The target is cobalamin biosynthesis protein CbiX from Motilimonas.

Target sequence: MKALLIAAHGSRNALANEELVNMTRAMVDESMLSQYDEVKAAFLELAQPSIEIAIAELIANGCHELVVLPYFLNSGVHVKKDIPGIIEKVETAYPELNIRLLTHIGASSEMKRLISDTAR

Starting minibinder sequence: SEEEKREGAKQAKRAINLLIIVILILEAMIKKAANAKTEEEREKALSPESLRKLKKGFIKSMYVLLRGLSIVLGGVTFSGEQAALDKLEQ

Structure prediction before any mutation:
Amino acid sequence: MKALLIAAHGSRNALANEELVNMTRAMVDESMLSQYDEVKAAFLELAQPSIEIAIAELIANGCHELVVLPYFLNSGVHVKKDIPGIIEKVETAYPELNIRLLTHIGASSEMKRLISDTAR
Amino acid sequence: SEEEKREGAKQAKRAINLLIIVILILEAMIKKAANAKTEEEREKALSPESLRKLKKGFIKSMYVLLRGLSIVLGGVTFSGEQAALDKLEQ
């Protein structure tokens, strides 16, 4: 089973967290992420599930290949240290899980096009 | 030295964090098995293969913990540990 984890910071504003969850569900419903058997949003802080708990649940569901997408516009401490640190600990605790950490979404080659299109 | 002992303590703390992840994974497996409605679902949730994979992570985490504690305690070596650790590294 192959899974996608969209990892965000989390917000005290529950509606902000729900926006990410709802967008993720909509993309799955529209078959935009059909290469993945499961897609989950997870949070570093202030919202559930935490990244660690989400990964543990995916493992219990039979996940053997996990792709992690940091949902951040810029590379700060969370992108450079916190998320990679969690990934390293999971790889050590469960070596059979193949984890691929993607570059954060803000560094996508399509970001310039997205900005231009949105600002039209 | 004090620098070495501080580094050993960091290694022990890291090992504790690894063990927490192992426990979270096991808890998720047990919860799924407890909620299973068929024997097939229960066996998938808590299978010998998944437990074997988790055992490997547990042993590795315990190794890191014992090494860190050994350094903090001035190089105390636990009996039988070295031979077991050598086998794990093969």
């Amino acid at each position: 089973m192959k899974a996608l984890l969209i990892a965000a910071h989390g917000s005290r504003n529950a509606l902000a967290n729900e926006e990410l969850v709802n967008m993720t569900r909509a993309m799955v419903d529209e078959s935009m992420l059909s290469q993945y058997d499961e897609v989950k949003a997870a949070f570093l802080e202030l919202a559930q599930p935490s990244i660690e708990i989400a990964i543990a649940e995916l493992i219990a569901n039979g996940c053997h290949e996990l792709v992690v997408l940091p949902y951040f516009l810029n590379s700060g401490v969370h992108v450079k240290k916190d998320i990679p640190g969690i990934i390293e600990k999971v790889e050590t605790a469960y070596p059979e899980l193949n984890i691929r950490l993607l570059t954060h979404i803000g560094a996508s080659s399509e970001m310039k096009r997205l900005i231009s299109d949105t600002a039209r | 030295s004090e620098e070495e002992k501080r580094e050993g303590a960091k290694q022990a703390k890291r090992a504790i964090n690894l063990l927490i992840i192992v426990i979270l994974i096991l808890e998720a497996m047990i919860k799924k098995a407890a909620n299973a409605k068929t024997e097939e679902e229960r066996e998938k949730a808590l299978s010998p293969e998944s437990l074997r994979k988790l055992k490997k992570g547990f042993i590795k985490s315990m190794y890191v913990l014992l090494r860190g504690l050994s350094i903090v305690l001035g190089g105390v070596t636990f009996s039988g540990e070295q031979a077991a650790l050598d086998k794990l590294e093969q």

Every structure here is computed rather than measured, so read each effect on binding as a prediction.

## Variant 1: Leu18Ala

Q: What is the verdict on Leu18Ala, in the binder's first helix?

A: Strongly beneficial, the prediction says. Leu18 lies against the target's Lys89 and Thr92, while alanine keeps only Thr92. Elsewhere, binder Arg14 loses its salt bridge to target Glu88, but binder Asn17 meets target Lys89, and binder Arg52 and Lys56 form salt bridges with target Glu96. The smaller side chain may let the binder settle into a better position. This becomes the best design so far.

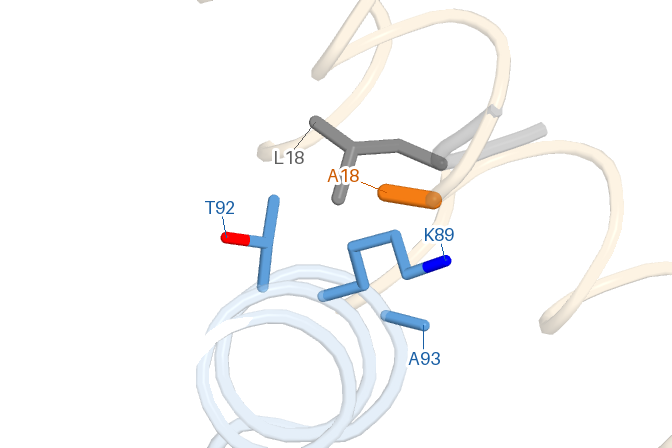
Leu18Ala, with the old side chain in gray, the new one in orange, and target Lys89, Thr92 and Ala93 in blue. In every panel, a dashed line is a polar contact in that particular model; the text goes by what most predictions agree on, which may be fewer bonds.

## Variant 2: Ile25Met

Q: How would you describe the impact of Ile25Met on binding?

A: Very negative, by prediction. Ile25, in the first helix, nestles against the target's Ala56, Ile59 and Tyr94. The methionine variant cannot be placed reliably, so its contacts are unknown. This hydrophobic patch may prefer a compact, branched side chain to a long, flexible one. Ile25 stays.

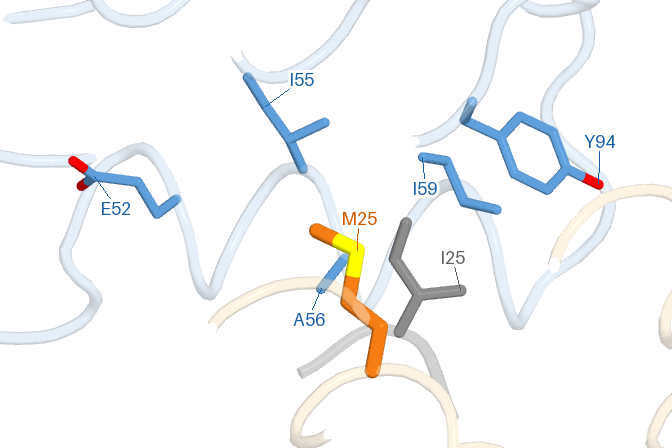
Ile25Met laid onto the earlier design's pose, near target Ala56, Ile59 and Tyr94.

## Variant 3: Ile21Asp

Q: Would Ile21Asp be considered an affinity-maturing change?

A: No, it severely erodes predicted affinity. Binder Ile21 touches the target's Glu52, Lys89, Val90 and Ala93, and with aspartate no dependable binding arrangement emerges. Burying a charge against valine and alanine, close to a glutamate, probably costs more than the nearby lysine could repay. The mutation is dropped.

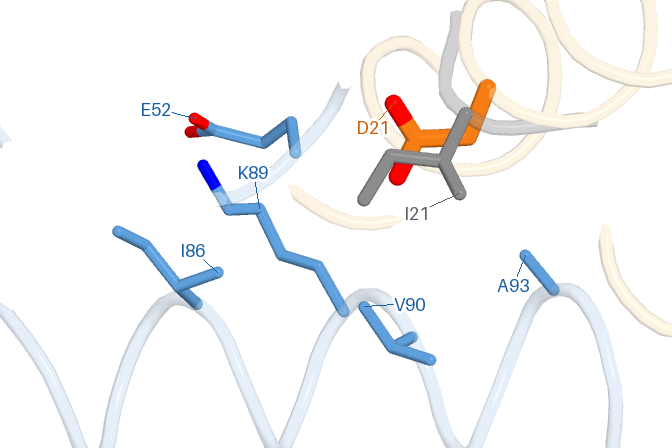
Ile21Asp overlaid on the earlier pose, among target Glu52, Lys89, Val90 and Ala93.

## Variant 4: Ala18Tyr

Q: Would you expect Ala18Tyr to loosen this binder's hold on the target?

A: Yes, the modeled hold loosens greatly. Binder Ala18 rests on target Thr92, whereas tyrosine leaves the binder's placement uncertain. Since alanine already outperforms leucine here, an aromatic ring probably has too little room. Alanine remains.

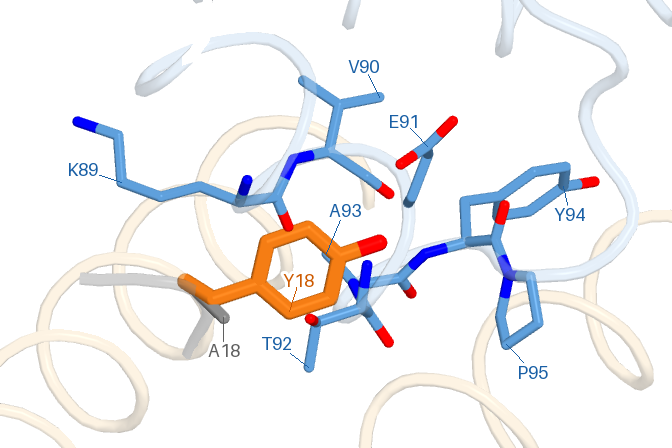
Ala18Tyr laid onto the earlier pose, beside target Lys89, Thr92 and Ala93.

## Variant 5: Ala18Glu

Q: What is the verdict on Ala18Glu?

A: Highly detrimental, as computed. Glutamate might in principle pair with target Lys89, but no trustworthy complex results. The spot where binder Ala18 meets target Thr92 seems too tight for a longer, charged side chain, and the best design so far is unchanged.

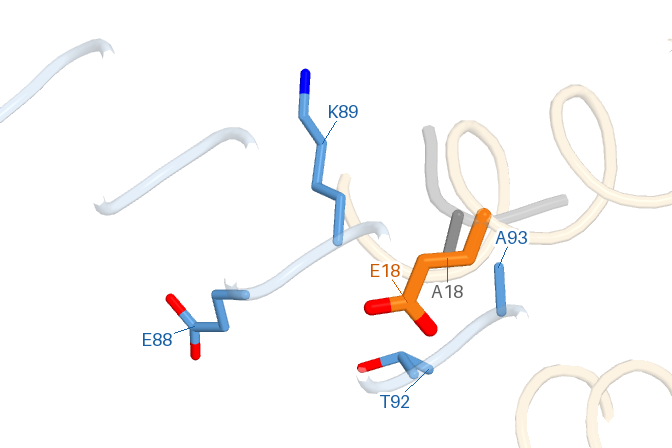
Ala18Glu overlaid on the earlier pose, with target Glu88, Lys89, Thr92 and Ala93.

## Variant 6: Leu24Met

Q: How does Leu24Met affect binding?

A: Negligibly, according to the prediction. At this first-helix position, leucine and methionine both lean on target Glu52. The site appears less particular about shape than position 25, where methionine is costly. With nothing gained, Leu24 is kept.

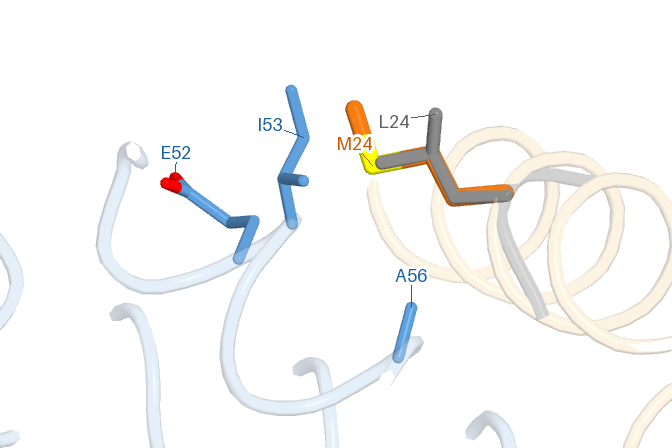
Leu24Met beside target Glu52, Ile53 and Ala56.

## Variant 7: Gly57Thr

Q: Does Gly57Thr, in the binder's third helix, count as affinity maturation?

A: No, it erodes predicted affinity. Gly57 only grazes the target from Thr92 to Pro95. Threonine contacts target Ala93, as binder Ala18 now does too, but binder Arg52 and Lys56 lose their salt bridges to target Glu96, and binder Lys53 leaves target Tyr94. The added side chain may prop the helix away from the target's loop. Glycine stays.

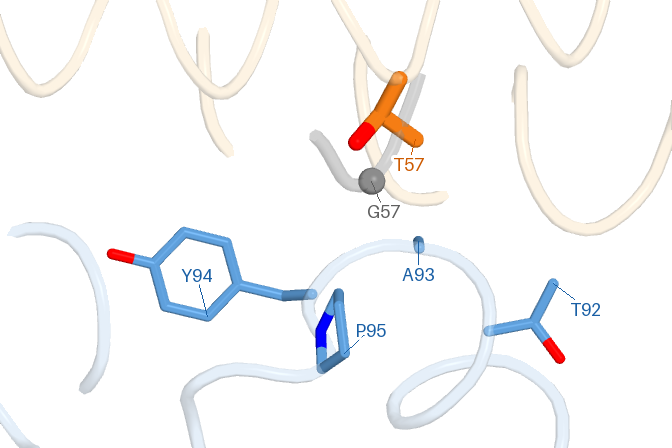
Gly57Thr facing target Thr92, Ala93, Tyr94 and Pro95.

## Variant 8: Asn17Ile + Arg52Lys

Q: Would Asn17Ile + Arg52Lys loosen the binder's grip?

A: No, the predicted grip is about the same. Isoleucine touches target Lys89 as asparagine does, while Lys52 does not maintain arginine's salt bridge to target Glu96. Binder Arg14 gains contact with target Lys89, and binder Leu24 parts from target Glu52. These changes may be minor or may cancel out. Neither mutation is kept.

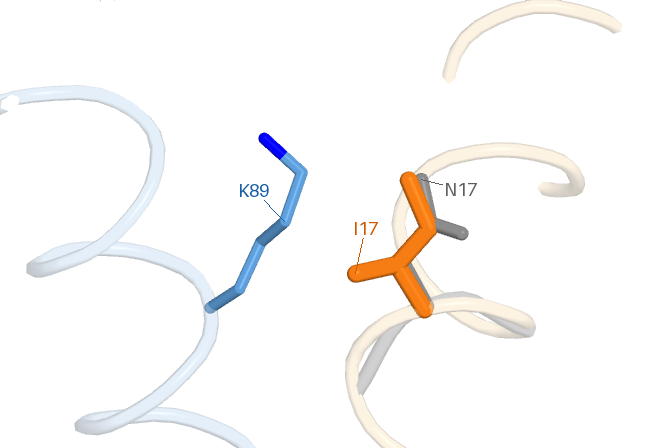
Asn17Ile next to target Lys89.

## Variant 9: Asn17Tyr + Arg52Asn

Q: And the verdict on Asn17Tyr + Arg52Asn?

A: Neutral, as modeled. Tyrosine preserves the contact with target Lys89, joined by binder Arg14, and Asn52 gives up the salt bridge to target Glu96. Position 17 seems to accept varied shapes, and the Arg52 bridge may be dispensable, though neither mutation is tested alone. Both are set aside.

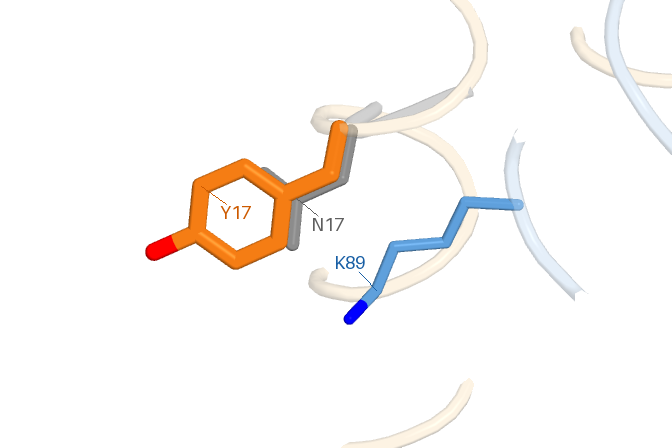
Asn17Tyr next to target Lys89.

## Variant 10: Ile21Leu + Gly57Ser

Q: How would you describe the impact of Ile21Leu + Gly57Ser?

A: Strongly negative for predicted binding. Leucine retains Ile21's contacts with target Val90 and Ala93 but loses Glu52 and Lys89. Serine adds a hydrogen bond to the backbone of target Ala93, a residue that binder Ala18 now touches as well. Meanwhile, the salt bridges to target Glu96 disappear, along with binder Leu24's contact with target Glu52. Altered branching at 21, crowding at 57 or both could be responsible, and the pair is dropped.

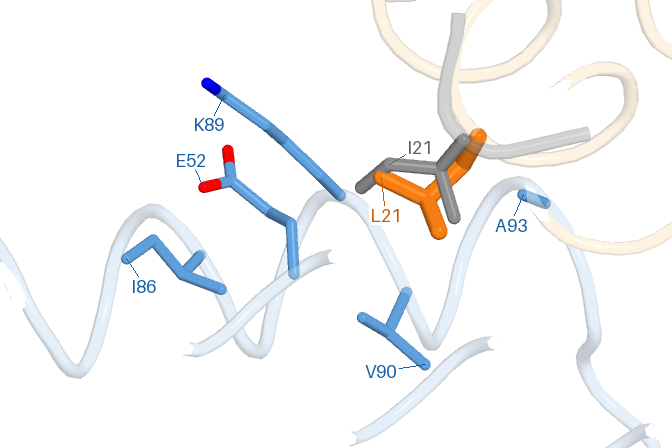
Ile21Leu among target Glu52, Lys89, Val90 and Ala93.

## Variant 11: Ala18Trp + Gly57His

Q: Would Ala18Trp + Gly57His mature the binder's affinity?

A: No, computed affinity falls steeply. Binder Ala18 and Gly57 both lie near target Thr92, and with rings at both sites the binder finds no convincing placement. Crowding would fit the earlier variants, although the two effects cannot be separated. The small residues stay.

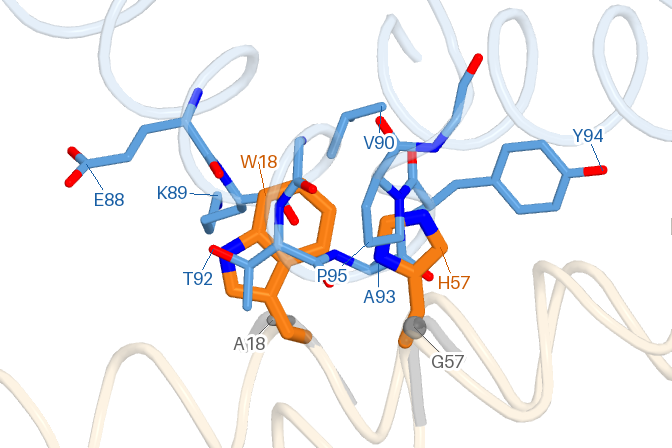
Ala18Trp + Gly57His laid onto the earlier pose, along target residues Glu88 to Glu96.

## Variant 12: Lys32Arg

Q: Would you expect Lys32Arg to loosen the hold?

A: No, the modeled hold is essentially unchanged. Lys32, in the first helix, hydrogen-bonds to target Asn61. Arginine, also a positively charged donor, keeps that bond and adds packing against target Ala60 and Asn61. The extra contact brings no evident benefit, so lysine remains.

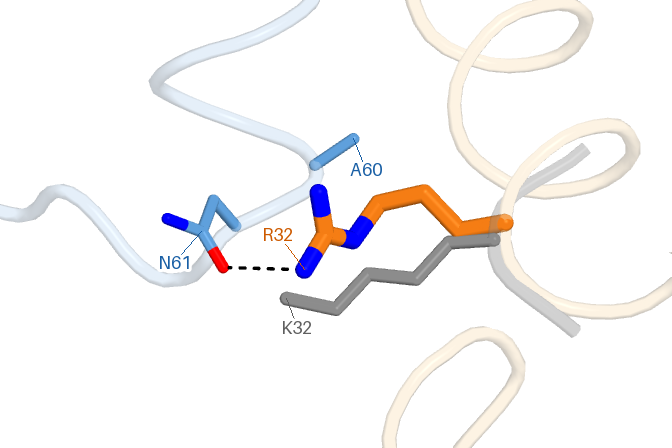
Lys32Arg beside target Ala60 and Asn61.

## Variant 13: Asn17Arg + Ala28Ser

Q: What is the verdict on Asn17Arg + Ala28Ser?

A: Neutral, by prediction. Arginine maintains contact with target Lys89, perhaps because flexible side chains can hold their like charges apart. Serine, like the alanine it replaces, only skims target Ala56, Glu57 and Ala60. Neither mutation goes forward.

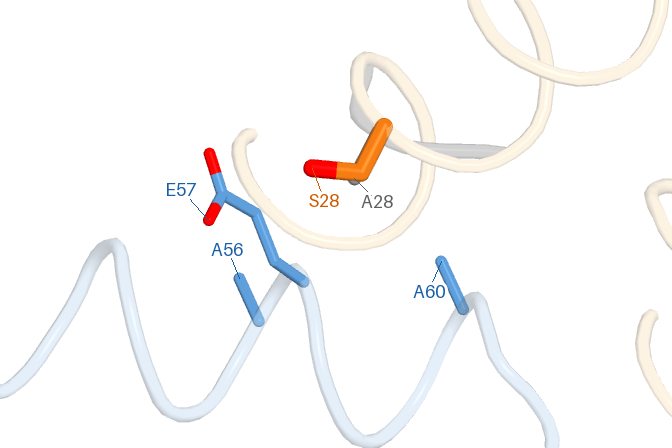
Ala28Ser near target Ala56, Glu57 and Ala60.

## Variant 14: Lys37Glu + Gly57Val

Q: What impact does Lys37Glu + Gly57Val have on binding?

A: A large negative one is predicted. Binder position 37 lies in a loop and makes no lasting target contact with either side chain. Valine presses on target Ala93, which glycine only brushes, and binder Val22 loses its contact there. Binder Arg52 and Lys56 also lose their salt bridges to target Glu96, though binder Lys53 gains one. The resemblance to Gly57Thr points to valine, without ruling out Lys37Glu. Both are dropped.

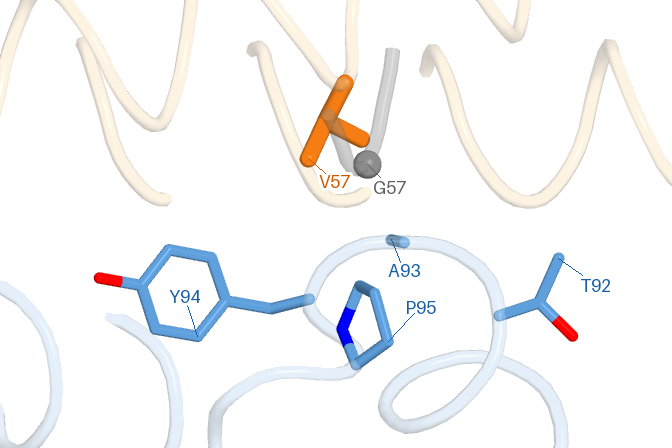
Gly57Val facing target Thr92, Ala93, Tyr94 and Pro95.

## Variant 15: Ala28Pro

Q: Is Ala28Pro an affinity-maturing change?

A: No, it sharply erodes predicted affinity. Proline rests against target Ala60, which alanine scarcely reaches, and binder Leu24 loses target Glu52. These small shifts hardly explain the result. More likely, proline distorts the first helix, since it lacks the backbone amide hydrogen that helical hydrogen bonding needs. Ala28 stays.

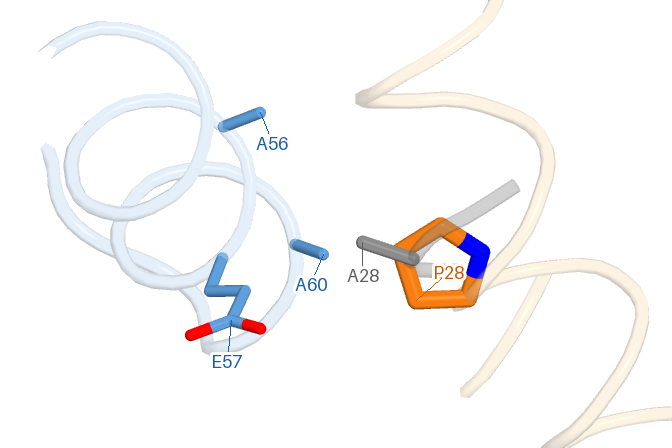
Ala28Pro near target Ala56, Glu57 and Ala60.

## Variant 16: Ala28Tyr

Q: Would Ala28Tyr loosen the binder's hold?

A: No, the expected hold is much the same. Tyrosine turns alanine's glancing approach into packing against target Ile53, Ala56 and Glu57. Binder Lys60 reaches target Pro95, while binder Leu24 leaves target Glu52. Position 28 apparently has room for bulk but gains little from it, so alanine is kept.

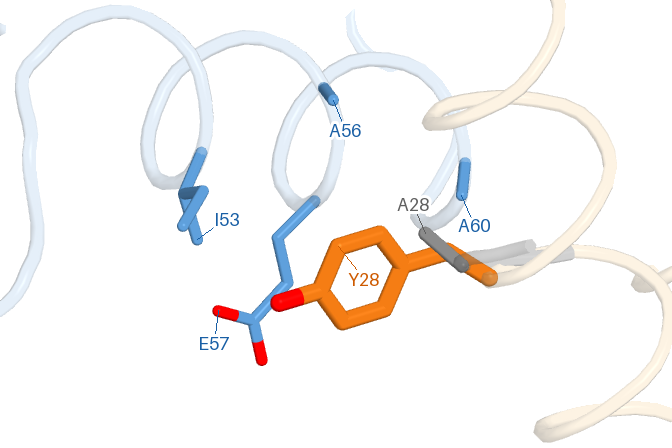
Ala28Tyr near target Ile53, Ala56, Glu57 and Ala60.

## Variant 17: Lys32Glu + Lys53Met

Q: What is the verdict on Lys32Glu + Lys53Met?

A: Very detrimental, as computed. Glutamate loses lysine's hydrogen bond to target Asn61, while methionine preserves the packing against target Tyr94 and Glu96. Binder Leu24 and Arg52 also let go of target Glu52 and Glu96, respectively. The missing bond may matter, as may the loss of positive charge near acidic target residues, but neither mutation can be singled out. Both lysines remain.

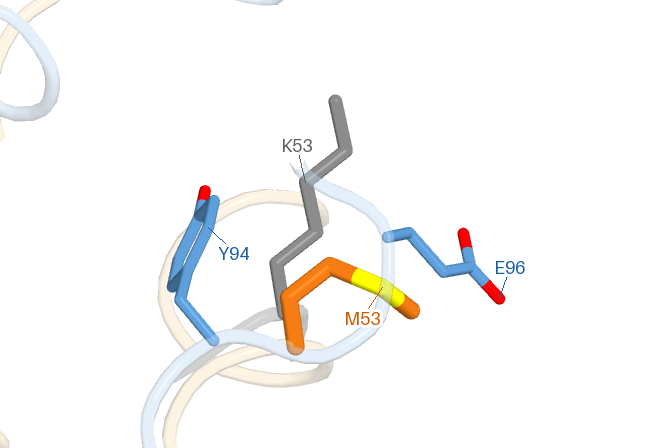
Lys53Met beside target Tyr94 and Glu96.

## Variant 18: Asn17Glu

Q: How would you describe the impact of Asn17Glu on binding?

A: Positive, by prediction. Glutamate keeps asparagine's contact with target Lys89 and adds a salt bridge to it, although binder Leu24 slips off target Glu52. Isoleucine, tyrosine and arginine, each tried alongside another mutation, touch the same lysine without a gain, so the complementary charge is the likely cause. This variant, which also carries Leu18Ala, becomes the best design so far.

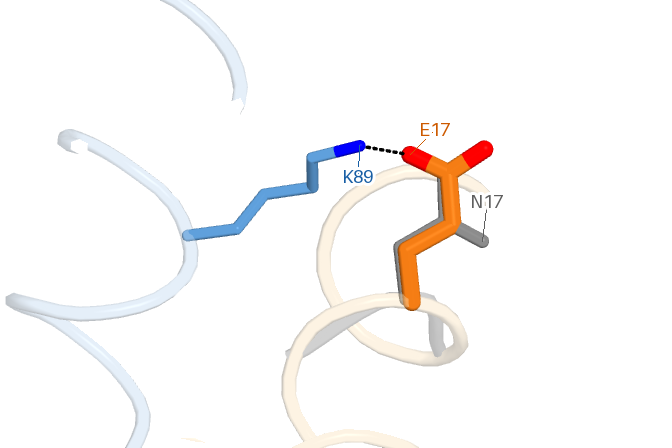
Asn17Glu next to target Lys89.

## Variant 19: Arg14Phe + Thr77Ser

Q: Would Arg14Phe + Thr77Ser be considered affinity-maturing?

A: Yes, the pair matures predicted affinity. Arg14, in the first helix, only brushes target Lys89, whereas phenylalanine lies across target Glu88, Lys89 and Thr92, plausibly covering their nonpolar portions. Binder loop position 77 has no stable target contact before or after. Phenylalanine is the likelier contributor, though no variant isolates it. Both mutations are carried forward.

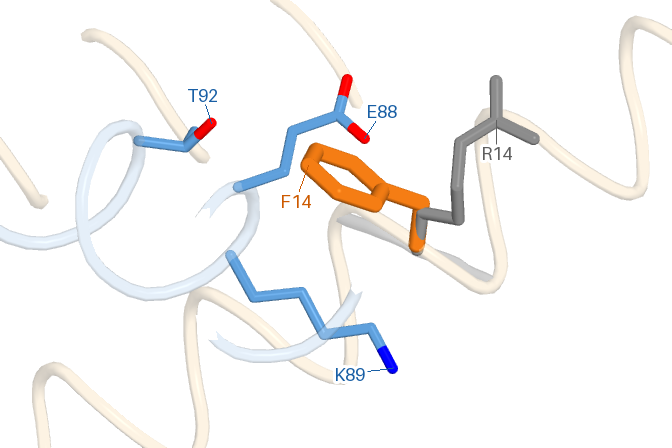
Arg14Phe beside target Glu88, Lys89 and Thr92.

## What this target wants

The best design overall carries Arg14Phe + Asn17Glu + Leu18Ala + Thr77Ser. It is predicted to bind far better than the start, and its interface is modeled with confidence.

Final sequence: SEEEKREGAKQAKFAIEALIIVILILEAMIKKAANAKTEEEREKALSPESLRKLKKGFIKSMYVLLRGLSIVLGGVSFSGEQAALDKLEQ

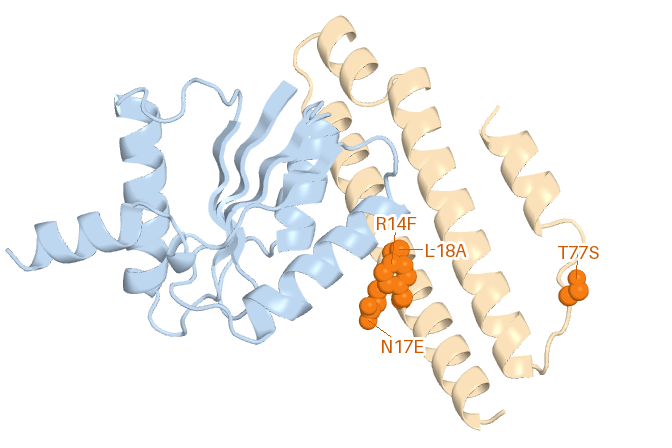
The final complex, with the target in pale blue, the binder in pale orange, and side chains that differ from the start as orange spheres.

The predictions favor a first helix with a closely fitted hydrophobic center: binder Ile21 against target Val90 and Ala93, binder Ile25 against target Ala56, Ile59 and Tyr94, and a small alanine at 18 facing target Thr92. Around it, they favor glutamate at 17 to pair with target Lys89, probably phenylalanine at 14, and probably lysine or arginine at 32 to hydrogen-bond with target Asn61. In the third helix, they favor glycine at 57, which seems to let the binder's basic residues reach target Tyr94 and Glu96.

Binder position 24 tolerates methionine, and 28 tolerates tyrosine. The predictions argue against larger side chains at 18 or 57, aspartate at 21, methionine at 25, proline at 28, and replacing the positive charges at 32 and 53 together.